Engineer: The target is a DUF3298 domain-containing protein from Mycobacteriaceae: MSDGELPGGYRSGVTRIGAGGVAGRIVLLWYGKGAAHPNRSLGTVVIATRTATPVTVDDLYRDRSAALDRLRSLLPELDTTKRVYAADLTGTHFADAWLPTSAGLEVYVPVAHVAGDYAPVVVPWARIAAQLRPGMLERLRAD

The starting minibinder has 63 residues: MTERVRDPESGLVYRLTFYRGGRVRLDEYDEDPDGELILRYSFDFVLVRPISPALLVRVFSAL

Predicted complex (target, then binder):
């Protein structure tokens, strides 16, 4: 395995250093034995600066099931690359990889390898704020 | 300059090399039972503002 990159220039590193949290992303490139093309693995994390512990999806949303329902409608609408379809957003894990950005909640949606393995979609904070636990928006946006 | 940080939860060892311009190399090692370090991954990235080595390691160790 080696350091990788998503289409659009998304590389491993620290993506945000804020007063409420520090965020990072890893993109790894690997070949399965005999594979004709590489595969990409992606991970994201937000570390609360006060406790040095991860901010999980259970910490993020006041009601995860309701938030996932909201995201199923928003992610296809907001995906400018037209790679994310509502019919493909099944189960509870399609939004597990996320990062805070200045513009909003960036979700790394799993997509088919031919479509790039992951599609980063930015959900403006105003469009998801009602789904976040109290104080989370302020923490994630703090500089 | 380089720093070495052990993550107590995972047992992994990190070497951080800081270069001019905010460039950082992070080397992640596994440790075998004899105490020898085995390189797992290396990452090169840029920090746009300072971060403590301990917090930087927490980001990568949590991934």
């Amino acid at each position: 395995m080696s350091d990788g990159e998503l289409p659009g220039g998304y590389r491993s590193g620290v993506t945000r250093i804020g007063a409420g949290g520090v965020a990072g992303r890893i993109v790894l490139l690997w070949y399965g034995k005999g594979a004709a093309h590489p595969n990409r693995s992606l991970g994201t994390v937000v570390i609360a600066t006060r406790t040095a512990t991860p901010v999980t999806v259970d910490d993020l949303y006041r009601d995860r099931s309701a938030a996932l329902d909201r995201l199923r409608s928003l992610l296809p609408e907001l995906d400018t690359t037209k790679r994310v379809y509502a019919a493909d957003l099944t189960g509870t894990h399609f939004a597990d990889a996320w990062l805070p950005t200045s513009a909003g909640l960036e979700v790394y949606v799993p997509v088919a390898h031919v479509a790039g393995d992951y599609a980063p979609v930015v959900v403006p904070w105003a469009r998801i704020a009602a789904q976040l636990r109290p104080g989370m928006l302020e923490r994630l946006r703090a500089d | 300059m380089t720093e070495r940080v052990r993550d107590p939860e995972s047992g992994l060892v990190y070497r951080l090399t800081f270069y001019r311009g905010g460039r950082v190399r992070l080397d992640e090692y596994d440790e075998d039972p004899d105490g020898e370090l085995i390189l797992r991954y290396s990452f090169d990235f840029v920090l746009v503002r300072p971060i403590s080595p301990a917090l930087l390691v927490r980001v990568f160790s949590a991934l």

How does it sit?

Analyst: All structures and binding changes here are computed, with no confirmation by measurement. The binder's fourth strand lies against target Gly13, Val14, Ile26 and Leu28. The following loop meets target Ile17, while the helix and tail cover target Val22, Ile26, Val45 and Ile47.

Engineer: In the binder, take alanine in place of Arg58, which hydrogen-bonds to target Ala52's backbone, and leucine in place of Ala62, which grazes target Val45 and Ile47. What does that do to the complex's strength?

Analyst: Weakens it greatly, by prediction. No reliable pose emerges; losing the hydrogen bond may contribute.

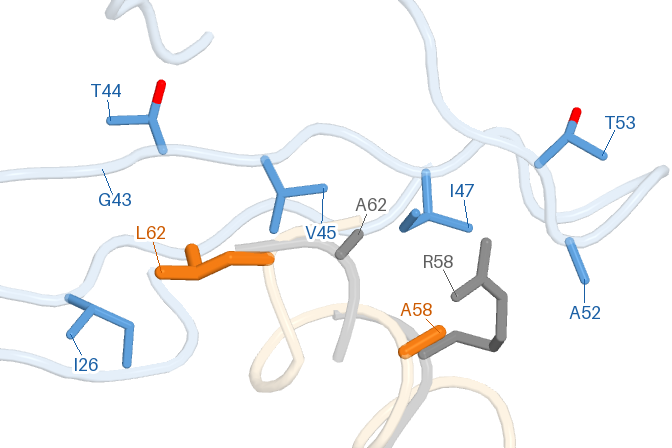
Binder Ala58 and Leu62 near target Val45, Ile47 and Ala52, with old side chains gray, new ones orange and target residues blue. These views use one predicted model apiece and draw its polar contacts as dashes; the text goes by what most predictions agree on, which may be fewer bonds.

Engineer: Rate valine in place of Tyr41 and tyrosine in place of Arg49 for affinity. Tyr41 contacts target Met1 and Leu28; Arg49 rests on target Ile17 and hydrogen-bonds to its backbone.

Analyst: Strongly negative, the prediction says. The binder's placement is uncertain, and neither swap can be blamed alone.

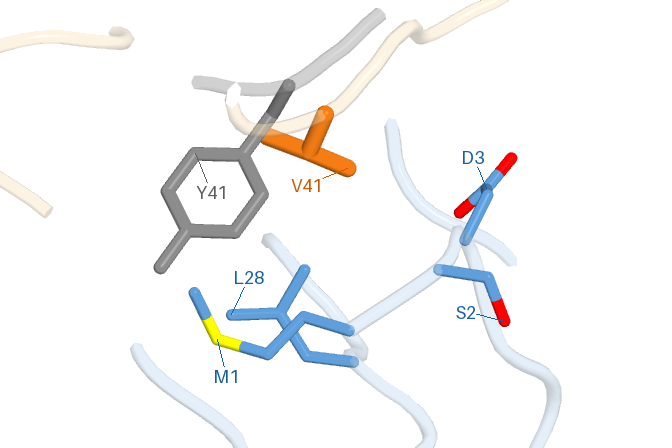
Valine at binder position 41, near target Met1 and Leu28.

Engineer: Label this candidate gain, loss or neutral: leucine in place of both Phe60, which lies against target Gly13 and Ile26, and Ala62, beside target Val45.

Analyst: A large predicted loss, without a dependable pose. Leucine may cover the surface over glycine less well than a flat ring.

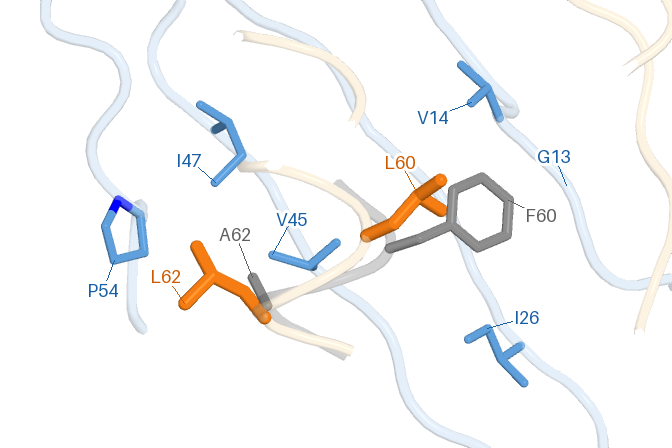
Leucines at binder positions 60 and 62, near target Gly13, Ile26 and Val45.

Engineer: Say what lysine in place of Val59 and threonine in place of Phe60 do to the interaction. The valine touches target Val22 and Ile47, the ring target Gly13 and Ile26.

Analyst: They are expected to loosen it sharply. No clear arrangement emerges; charged and polar groups probably suit this greasy patch poorly.

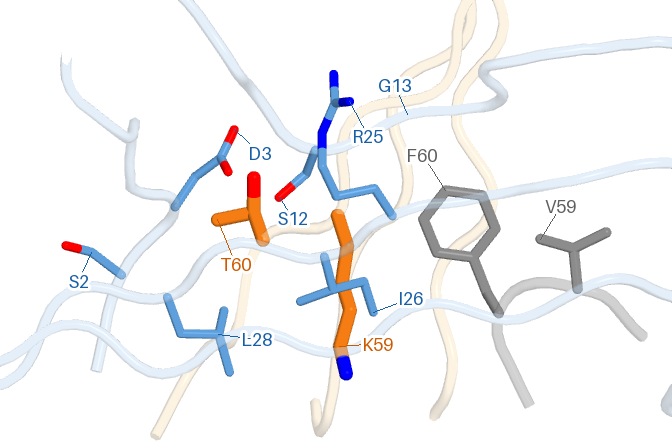
Binder Lys59 and Thr60 overlaid on the parent pose, with target Gly13 and Ile26.

Engineer: Binder Pro50 grazes target Ile17, and Arg58 bonds to target Ala52. Where does asparagine in place of Pro50, with isoleucine in place of Arg58, land relative to the parent, our best design so far?

Analyst: Far below it in predicted binding, with placement unresolved. Isoleucine's side chain cannot hydrogen-bond, and removing proline may slacken the loop.

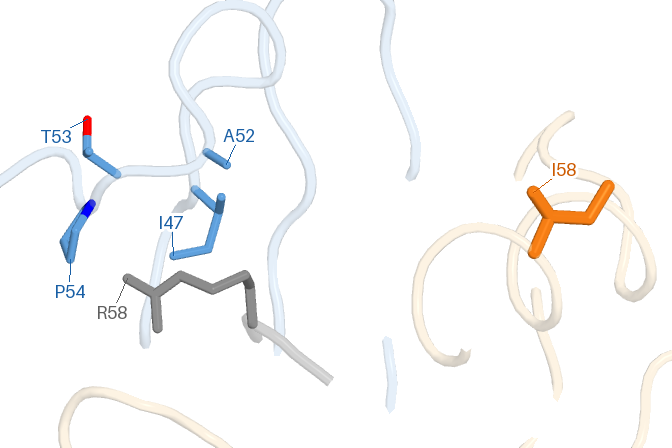
Binder Ile58 overlaid on the parent pose, near target Ile47 and Ala52.

Engineer: Does phenylalanine in place of Leu47, with valine in place of Arg49, weaken binding? The originals contact target Val14 and Ile17, respectively.

Analyst: Yes, severely, by prediction. The contacts are uncertain, but valine could hardly reproduce arginine's reach or side-chain hydrogen bonding.

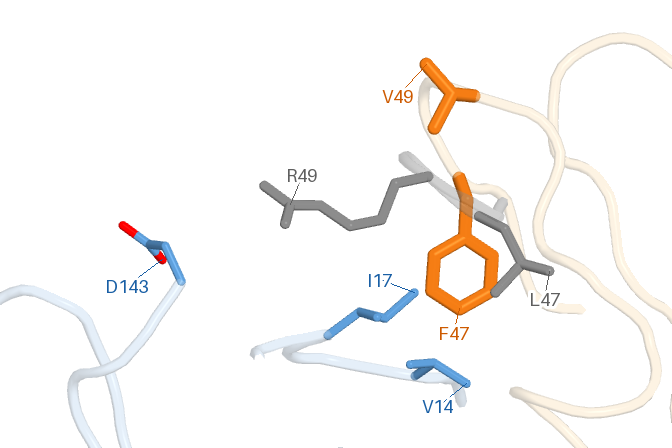
Binder Phe47 and Val49 overlaid on the parent pose, near target Val14 and Ile17.

Engineer: Binder Phe43 touches target Asp3, Ser12, Ile26 and Leu28; binder Phe45 covers target Gly13 and Val14. What do glutamate in place of Phe43 and leucine in place of Phe45 do to the complex?

Analyst: Weaken it greatly, as modelled, leaving no trustworthy pose. A negative charge between hydrophobic residues and an aspartate is plausibly costly.

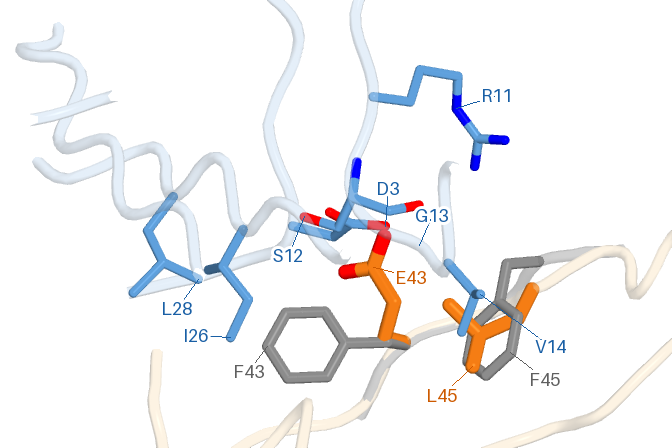
Binder Glu43 and Leu45 overlaid on the parent pose, near target Asp3, Val14 and Ile26.

Engineer: Rate valine in place of Tyr41, which meets target Met1 and Leu28, with tryptophan in place of Leu56, which brushes target Val14.

Analyst: Strongly negative for predicted affinity. Tryptophan might crowd the interface, but without a credible pose the cause stays open.

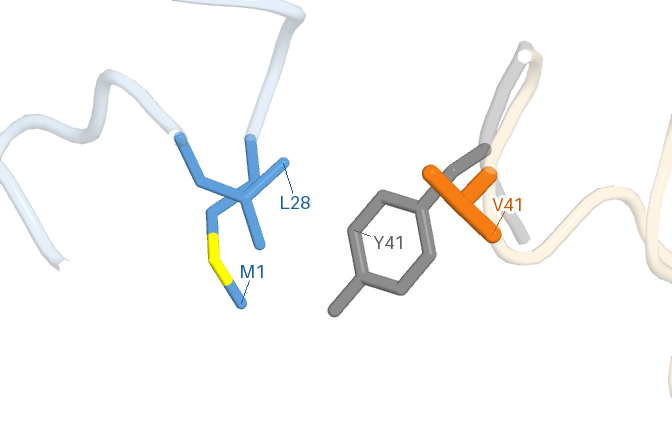
Binder Val41 overlaid on the parent pose, near target Met1 and Leu28.

Engineer: Label valine in place of Arg58 with tyrosine in place of Leu63. The arginine bonds to target Ala52; the leucine nestles among target Arg25, Ile26, Gly43, Thr44 and Val45.

Analyst: A large computed loss, with no settled placement. Tyrosine may overfill leucine's niche, and valine lacks arginine's hydrogen-bond donors.

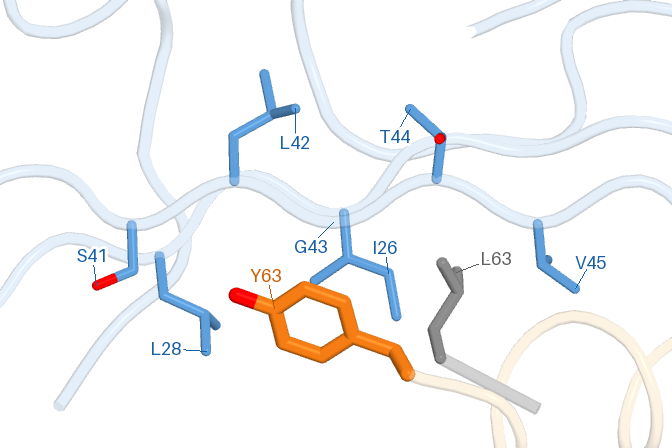
Tyrosine at binder position 63, near target Ile26, Gly43 and Val45.

Engineer: Say what isoleucine in place of Phe45 and serine in place of Leu47 do to the interaction. Both originals touch target Val14, the ring also target Gly13.

Analyst: They loosen it greatly in the prediction. The pose is doubtful; smaller side chains probably leave that patch uncovered.

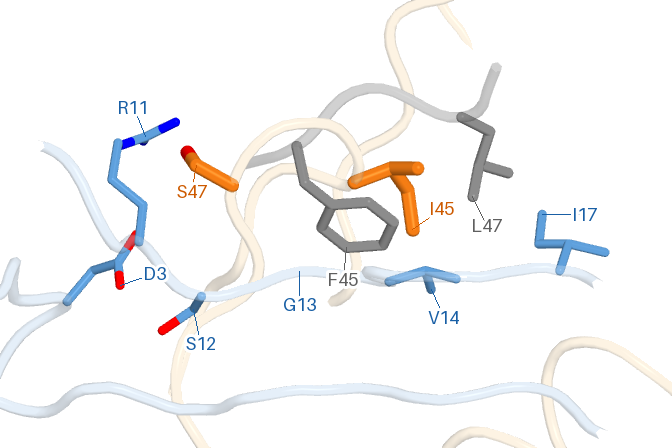
Binder Ile45 and Ser47 overlaid on the parent pose, near target Gly13 and Val14.

Engineer: Where does threonine in place of Ile51, with methionine in place of Leu56, land? Ile51 rests against target Ile17 and Val22; Leu56 skims target Val14.

Analyst: Far below the parent in predicted binding, so the starting design stays. No firm pose emerges; threonine may be too small and polar there.

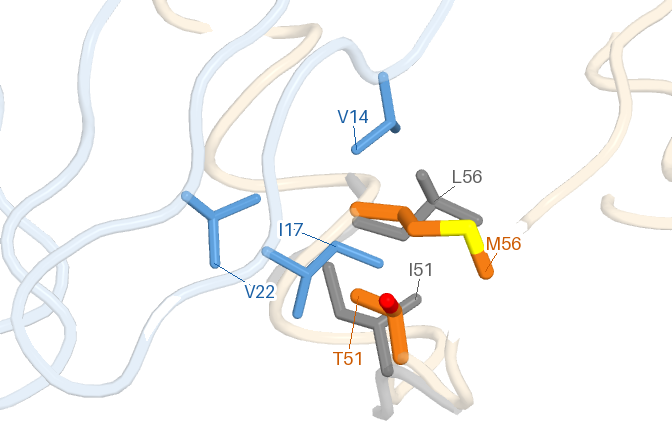
Binder Thr51 and Met56 overlaid on the parent pose, near target Val14, Ile17 and Val22.

Engineer: Does aspartate in place of Val48, with leucine in place of Ala62, weaken binding? Val48 has no lasting target contact, and Ala62 grazes target Val45 and Ile47.

Analyst: No, it is predicted to strengthen it greatly, and this candidate becomes the parent. Leu62 settles against target Val45 and Pro54, while Asp48 brushes target Ile17. Binder Arg49 gains a salt bridge to target Asp143, and binder Leu55 reaches target Ile47 and Ala52. Fuller packing and the salt bridge probably help, though neither swap is isolated. The earlier losses involving Leu62 may therefore reflect its partner swaps.

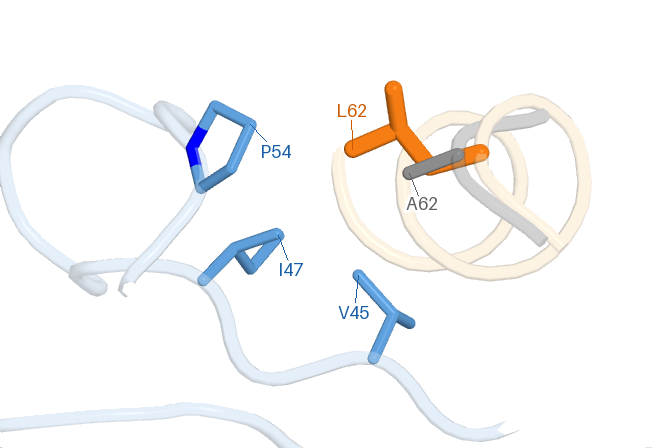
Leucine at binder position 62, near target Val45, Ile47 and Pro54.

Engineer: What do phenylalanine in place of Tyr41 and histidine in place of Phe45 do to the complex? Tyr41 meets target Met1 and Leu28; Phe45 covers target Gly13 and Val14.

Analyst: Weaken it greatly, by prediction. Phe41 keeps only target Leu28. His45 retains the old contacts and hydrogen-bonds to the backbone of target Val14, a residue binder Phe60 now touches too. However, binder Phe43 loses target Asp3, Ile26 and Leu28, which may outweigh those additions.

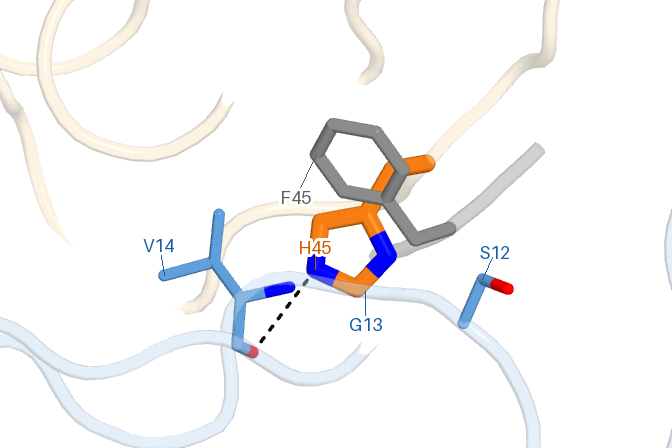
Histidine at binder position 45, near target Ser12, Gly13 and Val14.

Engineer: Rate arginine in place of Tyr41, which lies against target Met1 and Leu28, with valine in place of Leu56, which skims target Val14.

Analyst: Positive for predicted affinity, and both swaps carry forward. Arg41 only brushes target Ile26 and Leu28, and Val56 target Val14. Binder Val59 trades target Val22 for Val45, while binder Leu55 loses target Val22 and Ile47. These contacts don't readily explain the gain.

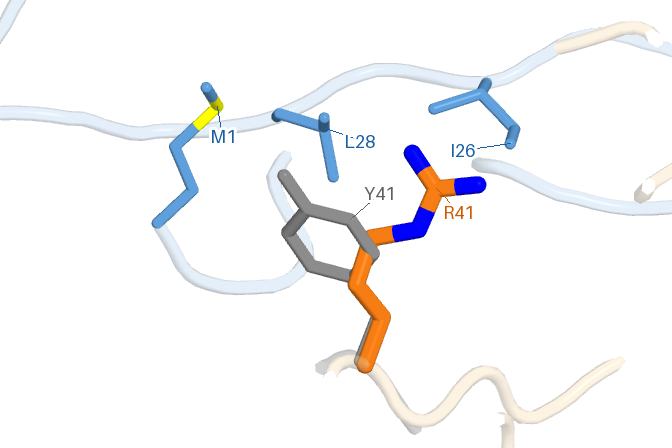
Arginine at binder position 41, near target Met1, Ile26 and Leu28.

Engineer: Label threonine in place of Phe43 with tyrosine in place of Arg49. The ring touches target Asp3, Ser12, Ile26 and Leu28; the arginine holds target Ile17 and Asp143.

Analyst: A large predicted loss, with no convincing pose. Threonine probably covers too little, and tyrosine cannot keep the salt bridge.

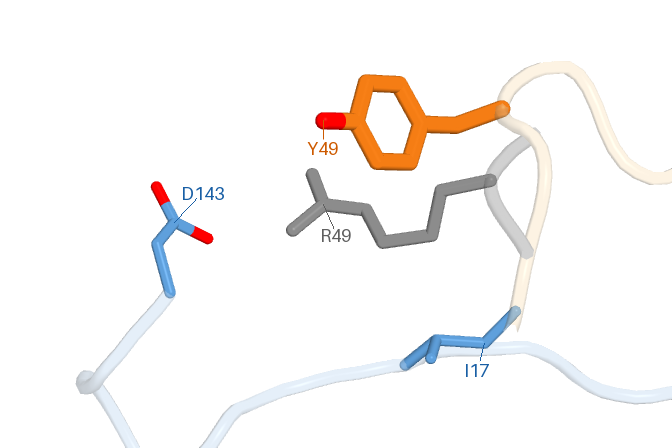
Binder Tyr49 overlaid on the parent pose, near target Ile17 and Asp143.

Engineer: Say what leucine in place of Pro50 and tryptophan in place of Leu63 do. Pro50 grazes target Ile17; Leu63 occupies the niche around target Ile26 and Gly43.

Analyst: They sharply loosen the modelled interaction. Placement is unclear, but tryptophan, like tyrosine, may be too bulky there.

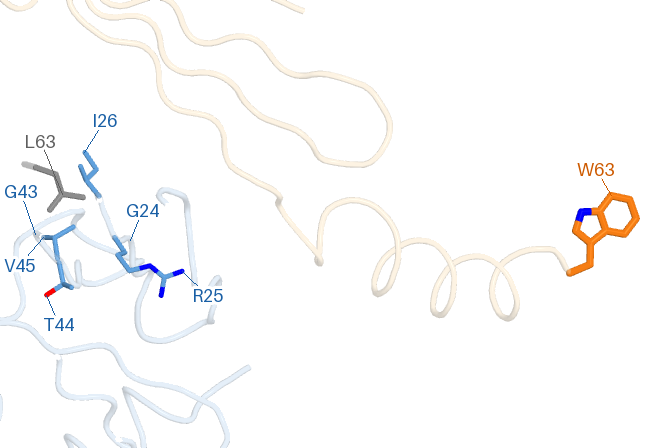
Binder Trp63 overlaid on the parent pose, near target Ile26, Gly43 and Val45.

Engineer: Where does asparagine in place of Arg41, with phenylalanine in place of Leu62, land? Arg41 brushes target Ile26 and Leu28; Leu62 rests on target Val45.

Analyst: Far below the parent in predicted binding. Asn41 skims target Met1, Ser2 and Leu28, and Phe62 contacts target Val45, Ile47 and Pro54. Binder Val59 regains target Val22, while binder Leu55 loses target Ala52. Nothing there clearly accounts for so large a drop.

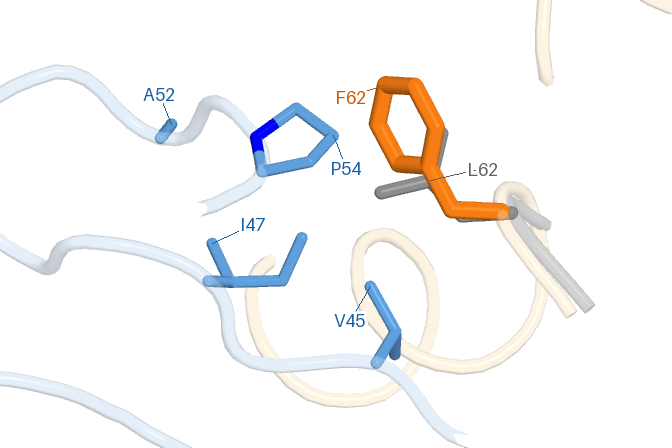
Phenylalanine at binder position 62, near target Val45, Ile47 and Pro54.

Engineer: Which candidate ranks highest overall?

Analyst: The one carrying Arg41, Asp48, Val56 and Leu62, predicted to bind far better than the start, with a confidently modelled interface: MTERVRDPESGLVYRLTFYRGGRVRLDEYDEDPDGELILRRSFDFVLDRPISPALVVRVFSLL

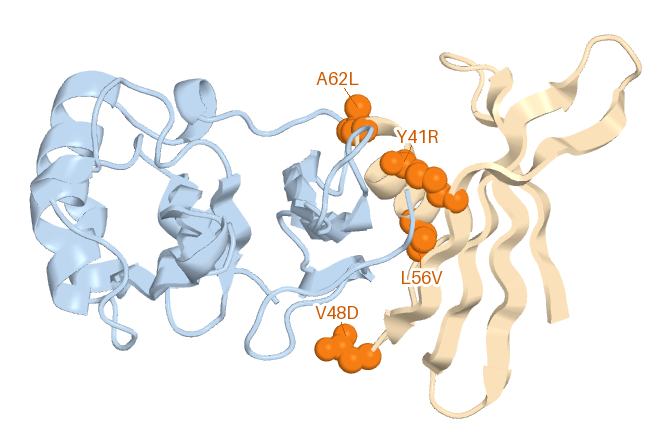
The final complex, with the target pale blue, the binder pale orange and side chains that differ from the start as orange spheres.

Engineer: What does this target want from a binder?

Analyst: The predictions favor hydrophobic cover for its strands: binder rings at 43, 45 and 60 over target Gly13, Val14, Ile26 and Leu28, supported by aliphatic side chains at binder positions 47, 51 and 59, and leucines at 62 and 63 against target Val45. They also favor two binder arginines, Arg49 for target Ile17's backbone and Asp143, and Arg58 for target Ala52's backbone. Binder position 41 needs no ring.

Because the swaps come in pairs, individual preferences remain inferences. Still, the predictions argue against replacing those two arginines, making the central hydrophobic contacts smaller or polar, or putting bulky aromatics at binder positions 62 and 63.